How can an antibody grip a surface crowded with negative charge? This site on a DUF2171 domain-containing protein from Moraxellaceae mixes acidic side chains with nonpolar patches, so a binder must cover the patches without stripping water from carboxylates and leaving them unpaired.

Target sequence: MDLAEQLAVFAEKGNQQRIHLTDGRTLQGWIMEIREDDLLMSTGFSEKQGKDDWIPFTSIHLDQLQYWDTQQSLWAPFTIDPQ

Starting antibody Fv: VH: EVQLVESGGGLVQPGGSLRLSCAASGFLMRITFMNWVRQAPGKGLEWVGEIRNRRRSYTTHYAESVKGRFTISRDDSKNSLYLQMNSLKTEDTAVYYCARRHAGSGRGRSWTSGLDPWGQGTTVTVSS VL: DIVMTQTPLSLSVTPGQPASISCKSSQSLVDSYGGTFLNWVLQKPGQSPQRLIYEVSNRSSGVPDRFSGSGSGTDFTLKISRVEAEDVGVYYCMQNLGLITFGQGTKLEIK

Predicted starting complex, target first:
Amino acid sequence: MDLAEQLAVFAEKGNQQRIHLTDGRTLQGWIMEIREDDLLMSTGFSEKQGKDDWIPFTSIHLDQLQYWDTQQSLWAPFTIDPQ
Amino acid sequence: EVQLVESGGGLVQPGGSLRLSCAASGFLMRITFMNWVRQAPGKGLEWVGEIRNRRRSYTTHYAESVKGRFTISRDDSKNSLYLQMNSLKTEDTAVYYCARRHAGSGRGRSWTSGLDPWGQGTTVTVSS
Amino acid sequence: DIVMTQTPLSLSVTPGQPASISCKSSQSLVDSYGGTFLNWVLQKPGQSPQRLIYEVSNRSSGVPDRFSGSGSGTDFTLKISRVEAEDVGVYYCMQNLGLITFGQGTKLEIK
């Protein structure tokens, strides 16, 4: 699977995803769209319009992807396979 | 610019066959589920069927009214969706739309977002 | 199949007045992870359908805030606080918890 396909699998994990950006921010919420080189991250339950940020894959620490595992009540890692 | 464009509609006699195409642009079709929905003249929307993505083994599901006669396929390398319609009946007369559903198990908000976008439709008329 | 029932099937509304459309499902639209698979679709005259509201209450991009969705479980409502001429069309509820099904549609006209 290529990177975009693997991130689509990640977006299916848990009821929320957590990503860590190279600028030091942590985003937690839902991945709403995936394009070839970026994804749309939705955060916050109070936003009615769903106006969210497009996040380039290059700004994501791809070794620090996490999803909320409701069965274990913890943030579990998601691993991207290199090439 | 997220877009879907249907083609291949036309006039066909009962018992005939027709193949519809749907061209996708502006998004990665290969990670989505793709749907056909139809609308008979003066009537409401009727779901026809869905094809899932590669991770879901391209599994297909059909409305009972078309099962065994219609086949949905996809070519992700061409961002194209197809509907092969065989043994056509006058009841199949409709405008046919393709529409995207985000893949998922129903987890989280992104997977509950319904059908978006919709194409502009292509008209199929089954008449003697 | 999950049956979706809309009421009313037709509305005639004076501009500036509110409108309300009910949609009921034959079973709960909530999955085991808490997602609710109820959406509203609008088809304006001569146009293809377009997503209006997803997951009960979330407006699609460009949808004015006079549109609001509410409800839970099996009972859902679409409200338009002040109807405008551009709101004419047919409104469908739909579910995608199971095999996709639509309500019968509600035609909104200006009186």

All structures and outcomes here are computed, and none has been measured. H: and L: mark the antibody's heavy and light chains, unprefixed residues belong to the target, and numbering is sequential along each chain. Each step alters the current lead, initially the starting design.

What happens on changing H:Ile31 to Arg and H:Arg109 to Lys? The isoleucine rests against Glu5, Ala8 and Ile34, and H:Arg109 against Trp30.

Result: Predicted affinity falls sharply, and the variant cannot be placed reliably on the target. Arginine may fit poorly into the partly nonpolar patch, but the two changes are not separated.

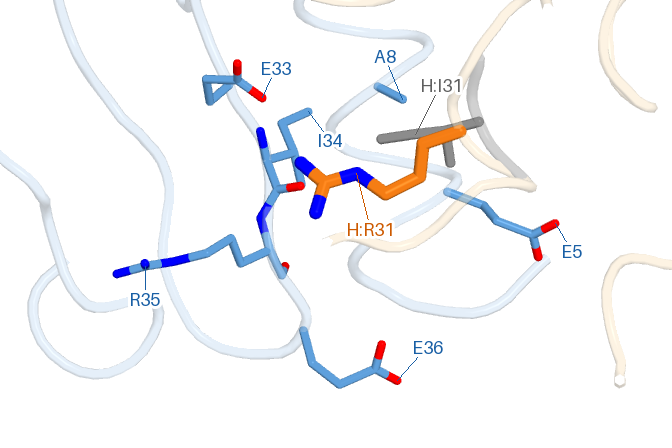
H:Ile31 to Arg overlaid on the earlier pose near Glu5, Ala8 and Ile34, with the old side chain gray, the new orange and target residues blue. The close-ups each come from a single predicted structure, whose polar contacts are dashed; the description keeps to bonds found in a majority of the models.

What about H:Ser113 to Arg, at a CDR-H3 position with no stable target contact?

Result: The modelled interface improves, and this becomes the current lead. The arginine hydrogen-bonds to the backbone of Ile31 and Met32 and lies against Met32. H:Ser105 also meets Ile31, and L:Tyr54 bonds to Glu47, so the benefit may be partly indirect.

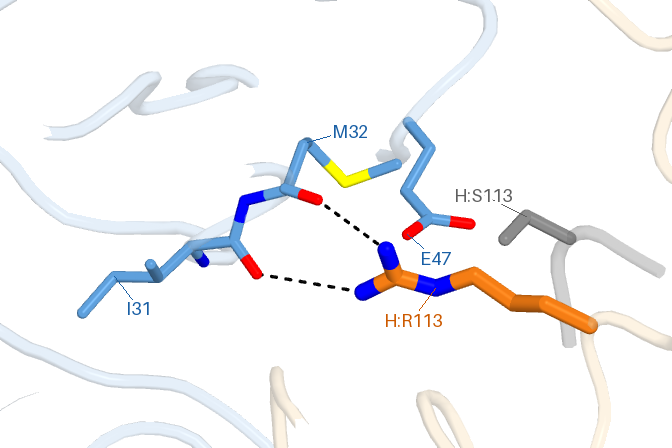
H:Ser113 to Arg beside Ile31, Met32 and Glu47.

How does H:Ile31 to Val fare, shortening the CDR-H1 side chain that covers Glu5, Ala8 and Ile34?

Result: The change is predicted to be deleterious. Valine keeps Glu5 and Ala8 but misses Ile34, suggesting that it underfills the patch. Elsewhere, L:Tyr54 loses Glu47, and H:Arg55 approaches the like-charged Lys13.

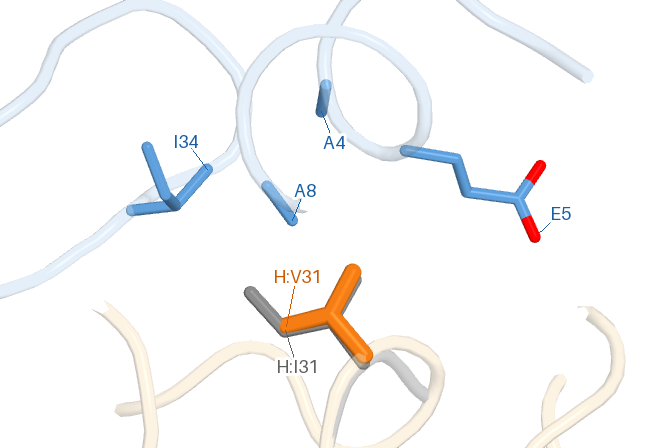
H:Ile31 to Val with Glu5, Ala8 and Ile34.

What follows from H:Ser110 to Ala with L:Ser57 to Gln? The first serine grazes Glu12, while the second, in CDR-L2, has a backbone hydrogen bond with Lys48.

Result: Predicted affinity rises, and both changes are carried forward. Neither new residue holds a steady contact, and H:Ser105 leaves Ile31, so the contacts do not explain the gain.

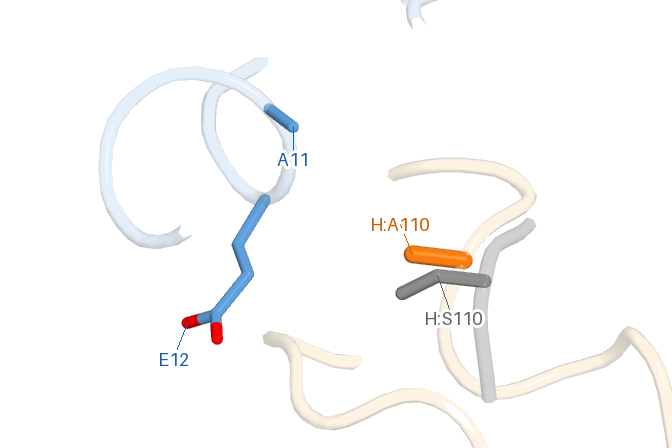
H:Ser110 to Ala near Ala11 and Glu12.

What if H:Arg113 to Tyr accompanies L:Tyr54 to His? The arginine bonds to the backbone of Ile31 and Met32, and the framework tyrosine now only brushes Met32.

Result: The modelled interface deteriorates. Neither replacement engages the target, the pose shifts, and H:Ala110 settles against Met32. Either change could be responsible.

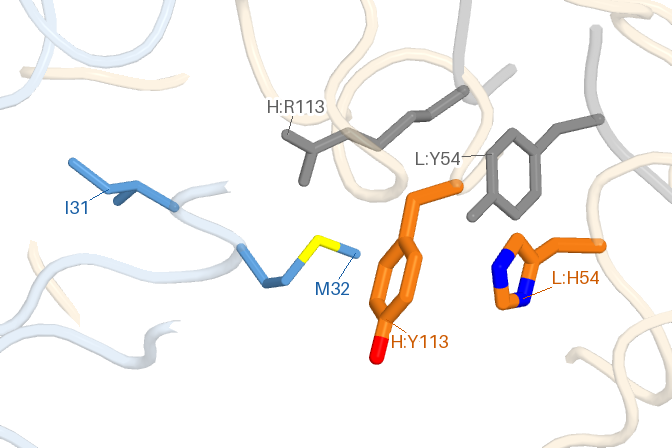
H:Arg113 to Tyr and L:Tyr54 to His near Ile31 and Met32.

How do H:Arg109 to Ala and H:Arg113 to Ile fare together? H:Arg109 now lacks a stable contact, whereas H:Arg113 holds the strand at Ile31 and Met32.

Result: Predicted affinity falls. The alanine skims Trp30 and Met32, and the isoleucine just reaches Met32. A poorer fit of CDR-H3 is plausible, though this step isolates neither change.

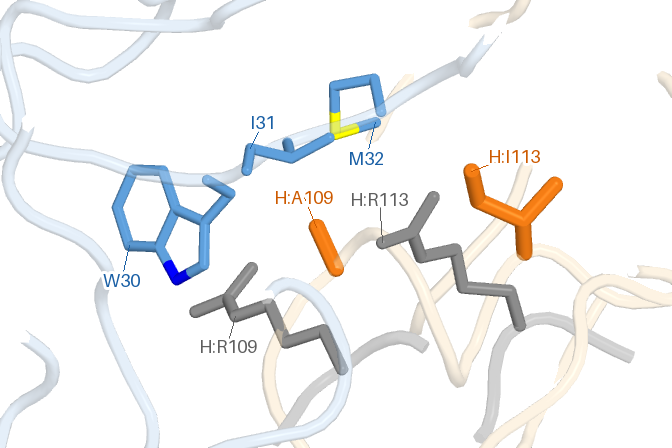
H:Arg109 to Ala and H:Arg113 to Ile by Trp30, Ile31 and Met32.

And H:Arg113 to Thr alone, replacing the same partner of Ile31 and Met32?

Result: This is predicted to be neutral, and the current lead keeps arginine. Threonine makes no lasting contact, so the arginine's backbone bonds appear dispensable here. Their loss alone probably cannot explain the previous two outcomes.

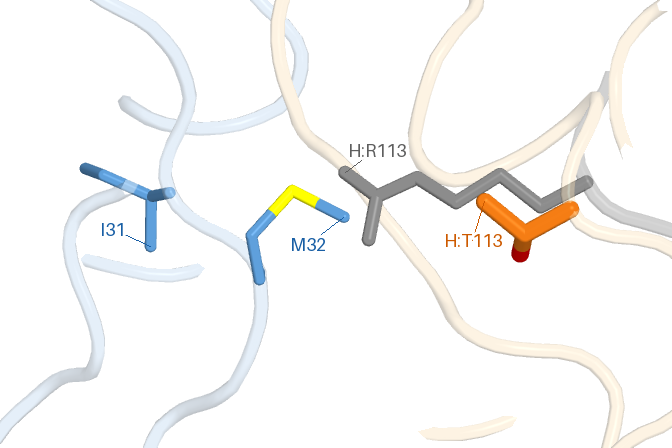
H:Arg113 to Thr beside Ile31 and Met32.

What does H:Ser105 to Lys do, where the CDR-H3 serine currently has no steady partner?

Result: Predicted affinity falls. Lysine finds no partner either, leaving the contacts uninformative, but extra positive charge does not seem to be automatically useful.

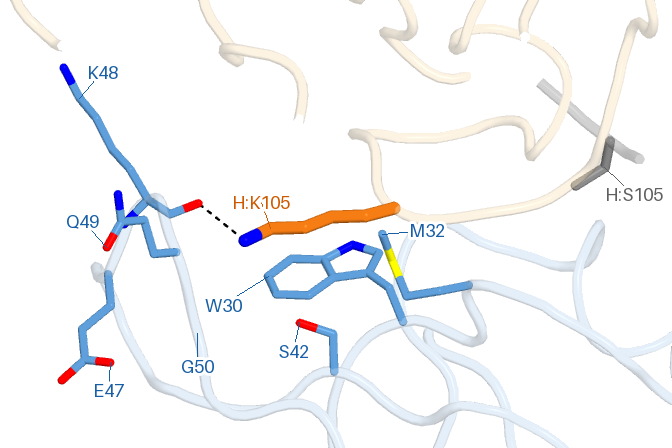
H:Ser105 to Lys near Trp30, Glu47 and Lys48, with the old binder overlaid on the new pose.

What comes of H:Arg30 to Tyr, where the CDR-H1 arginine forms salt bridges with Asp2 and Glu36?

Result: The modelled interface deteriorates greatly. Tyrosine hydrogen-bonds to Asp2 and lies against Asp2 and Glu5, while the pose shifts and L:Tyr33 meets Asn15. A neutral ring probably cannot replace a cation spanning two acids.

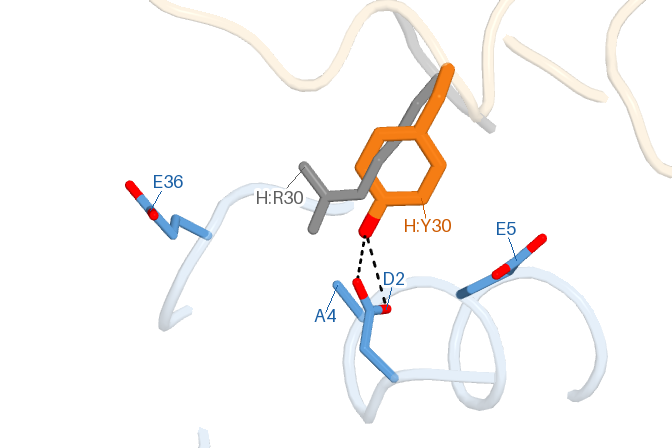
H:Arg30 to Tyr among Asp2, Glu5 and Glu36.

What about H:Arg55 to Ser in CDR-H2? This arginine touches Met1 and Val9 and forms a salt bridge with Glu12.

Result: The change is predicted to be beneficial and joins the current lead. Serine retains only Met1, but H:Arg54 now reaches Met1 too, and H:Ser105 pairs backbone to backbone with Ile31. Removing the middle of three consecutive arginines may ease crowding and repulsion, while H:Arg56 still pairs with Glu12.

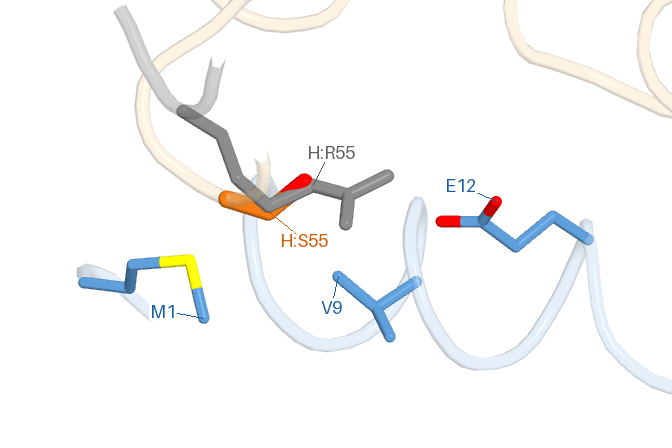
H:Arg55 to Ser with Met1, Val9 and Glu12.

What happens with H:Leu28 to Lys plus H:His102 to Tyr? The leucine leans on Arg35 and Glu36, and the histidine hydrogen-bonds to Glu33.

Result: Predicted affinity is about the same, and neither change is kept. In a different pose, lysine forms a salt bridge with Glu5 and contacts Ala4, Ala8 and Ile34. Tyrosine bonds to Glu33 and touches Met32 and Leu40. One arrangement seems to be traded for a comparable one.

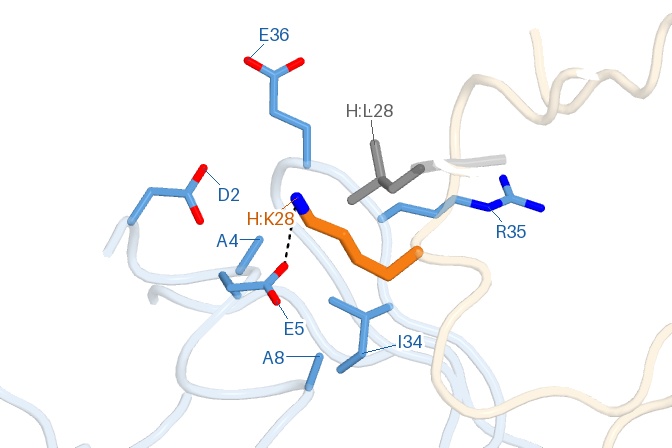
H:Leu28 to Lys with Glu5, Ile34, Arg35 and Glu36.

How does H:Arg54 to Lys fare alongside H:Arg107 to Phe? H:Arg54 touches Met1 and pairs with the charge of Glu5, while H:Arg107 hydrogen-bonds to Ser42 and the Gly44 backbone.

Result: The pair is predicted to be strongly deleterious. Lysine scarcely reaches Glu5, phenylalanine has no stable contact, and H:Ser55 loses Met1. Losing polar anchors in two loops at once may account for the large drop.

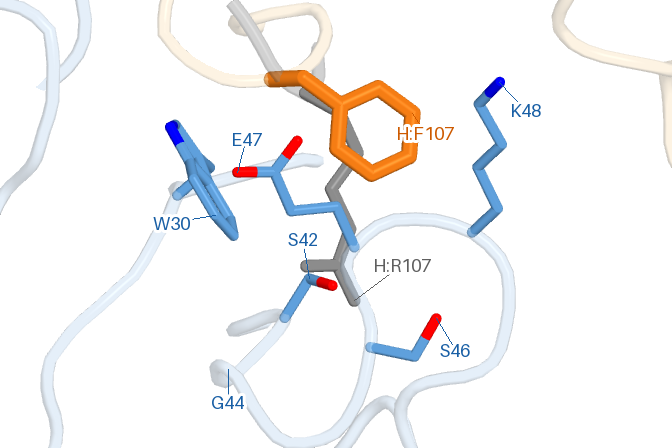
H:Arg107 to Phe near Trp30, Ser42 and Gly44.

What of H:Ser105 to Gly with H:Ala110 to Gly? The serine's backbone bonds to Ile31, and the alanine now rests on Glu12.

Result: The modelled interface is about as good as before, and the current lead stands. The bond to Ile31 disappears and H:Gly110 only brushes Met32, suggesting that neither original contact is essential.

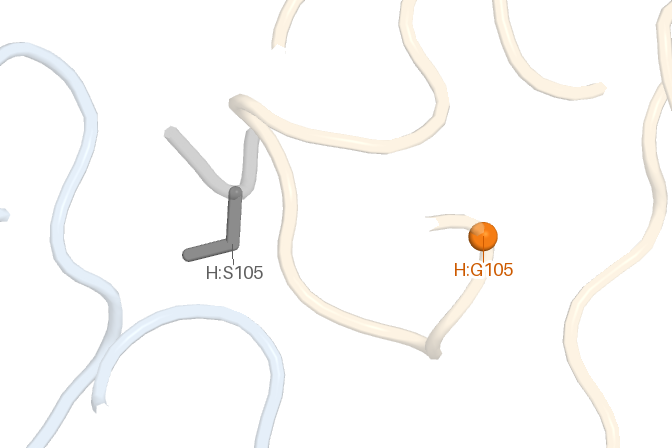
H:Ser105 to Gly, with the old binder overlaid on the new pose.

What does H:Ile31 to Lys do at the patch formed by Glu5, Ala8 and Ile34?

Result: Predicted affinity falls steeply, and no dependable pose emerges. Despite the nearby acid, this spot seems to need nonpolar bulk, consistent with the arginine and valine variants.

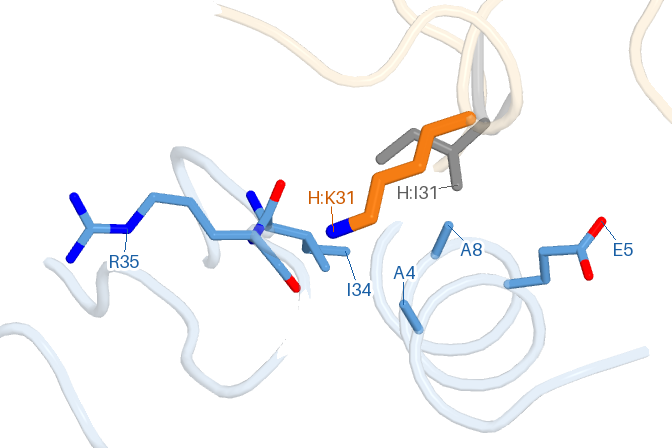
H:Ile31 to Lys overlaid on the earlier pose near Glu5, Ala8 and Ile34.

What if H:Arg107 to Phe is paired with H:Trp111 to Ser? The arginine bonds to Ser42 and Gly44, and the tryptophan covers and hydrogen-bonds to Glu12.

Result: The modelled interface deteriorates. Phenylalanine merely grazes Glu12, Gly14 and Asn15, and serine has no steady contact. H:Ser105 also loses Ile31 and H:Ala110 loses Glu12, suggesting a wider loosening of CDR-H3.

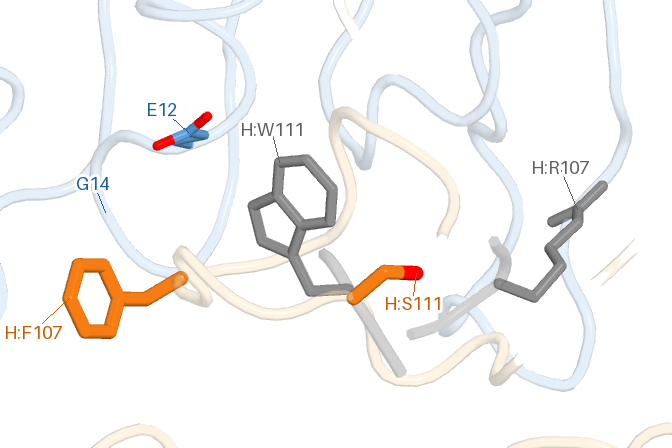
H:Arg107 to Phe and H:Trp111 to Ser near Glu12 and Gly14, with the old binder overlaid on the new pose.

How about H:His102 to Arg, where histidine touches and hydrogen-bonds to Glu33?

Result: The change is predicted to be neutral and is not kept. Arginine forms a salt bridge with Glu33 and H:Leu28 gains Ile34. Lost hydrogen bonds from H:Ser105 to Ile31 and H:Trp111 to Glu12 may offset those gains.

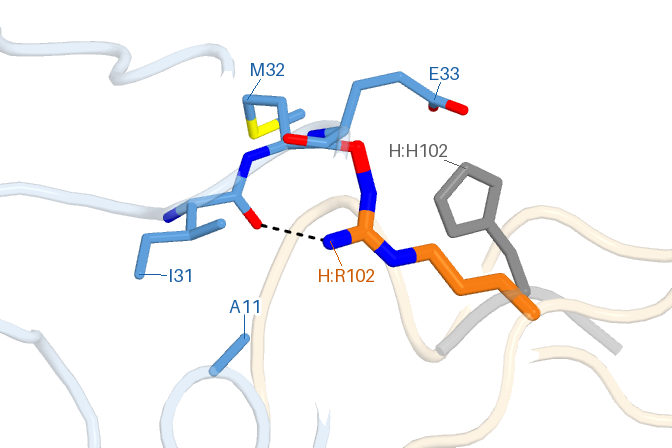
H:His102 to Arg beside Met32 and Glu33.

What follows from H:Arg107 to Tyr, replacing the partner of Ser42 and Gly44?

Result: Predicted affinity holds roughly steady, and arginine stays. Tyrosine preserves the bond to Ser42 and lies against Trp30, Met32 and Glu47. Hydrogen bonding may matter more than charge here, although phenylalanine, which lacks the hydroxyl, appears only alongside other changes.

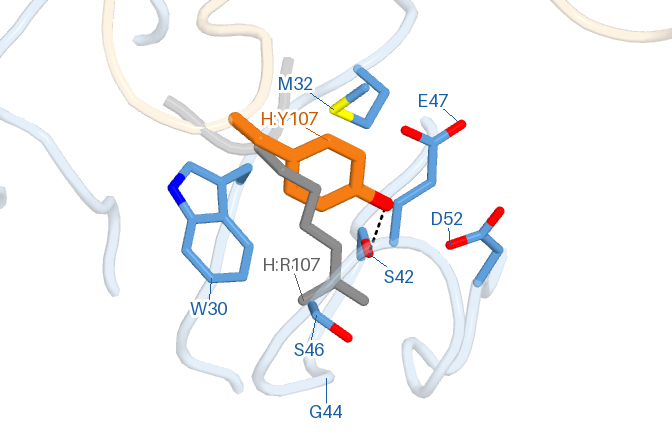
H:Arg107 to Tyr among Trp30, Met32, Ser42 and Glu47.

What do H:His102 to Asn and H:Arg109 to Lys do together? The histidine bonds to Glu33, and the arginine now skims Glu12 and Gly14.

Result: The pair is predicted to be neutral, leaving the current lead in place. Asparagine still bonds to Glu33 and lysine brushes Gly14 and Asn15, so each probably fills its predecessor's role.

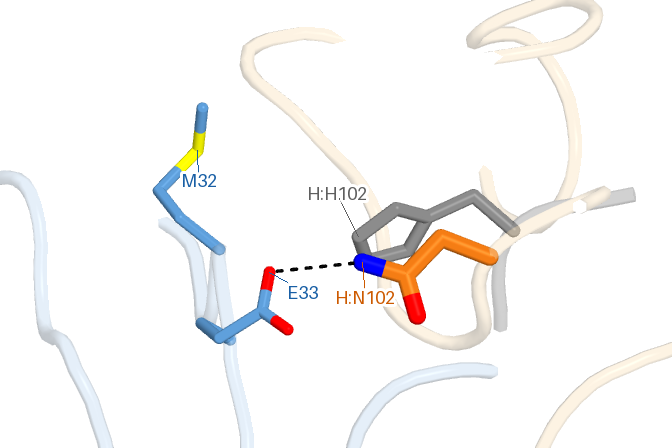
H:His102 to Asn beside Met32 and Glu33.

The best design overall combines H:Arg55 to Ser, H:Ser110 to Ala, H:Ser113 to Arg and L:Ser57 to Gln. Its interface is confidently modelled, and its predicted affinity is far above that of the starting design.

Final sequence: VH: EVQLVESGGGLVQPGGSLRLSCAASGFLMRITFMNWVRQAPGKGLEWVGEIRNRSRSYTTHYAESVKGRFTISRDDSKNSLYLQMNSLKTEDTAVYYCARRHAGSGRGRAWTRGLDPWGQGTTVTVSS VL: DIVMTQTPLSLSVTPGQPASISCKSSQSLVDSYGGTFLNWVLQKPGQSPQRLIYEVQNRSSGVPDRFSGSGSGTDFTLKISRVEAEDVGVYYCMQNLGLITFGQGTKLEIK

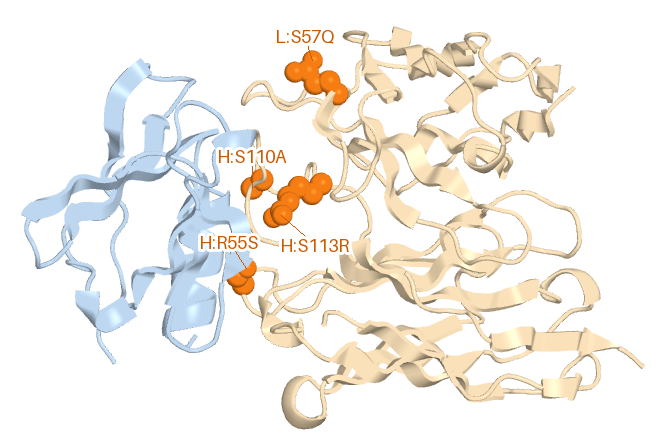
The final complex, with the target pale blue, the binder pale orange and side chains that differ from the start as orange spheres.

The predictions favor a heavy-chain interface with isoleucine at H:31, covering Ala8 and Ile34, and arginine at H:30, bridging Asp2 and Glu36. H:Arg54 pairs with Glu5, while H:Arg56 and H:Trp111 engage Glu12, though no step isolates their contributions. H:102 accepts several hydrogen-bond donors for Glu33, and H:107 accepts arginine or tyrosine facing Ser42. At H:113, arginine is favored over serine, with threonine about as good as arginine, and at H:55 serine is favored over arginine.

The predictions disfavor a positively charged or shorter side chain at H:31, tyrosine at H:30, lysine at H:105, and giving up the polar contacts of H:54 and H:107 together. Even on this acidic site, where a positive charge sits appears to matter more than how much charge the binder carries.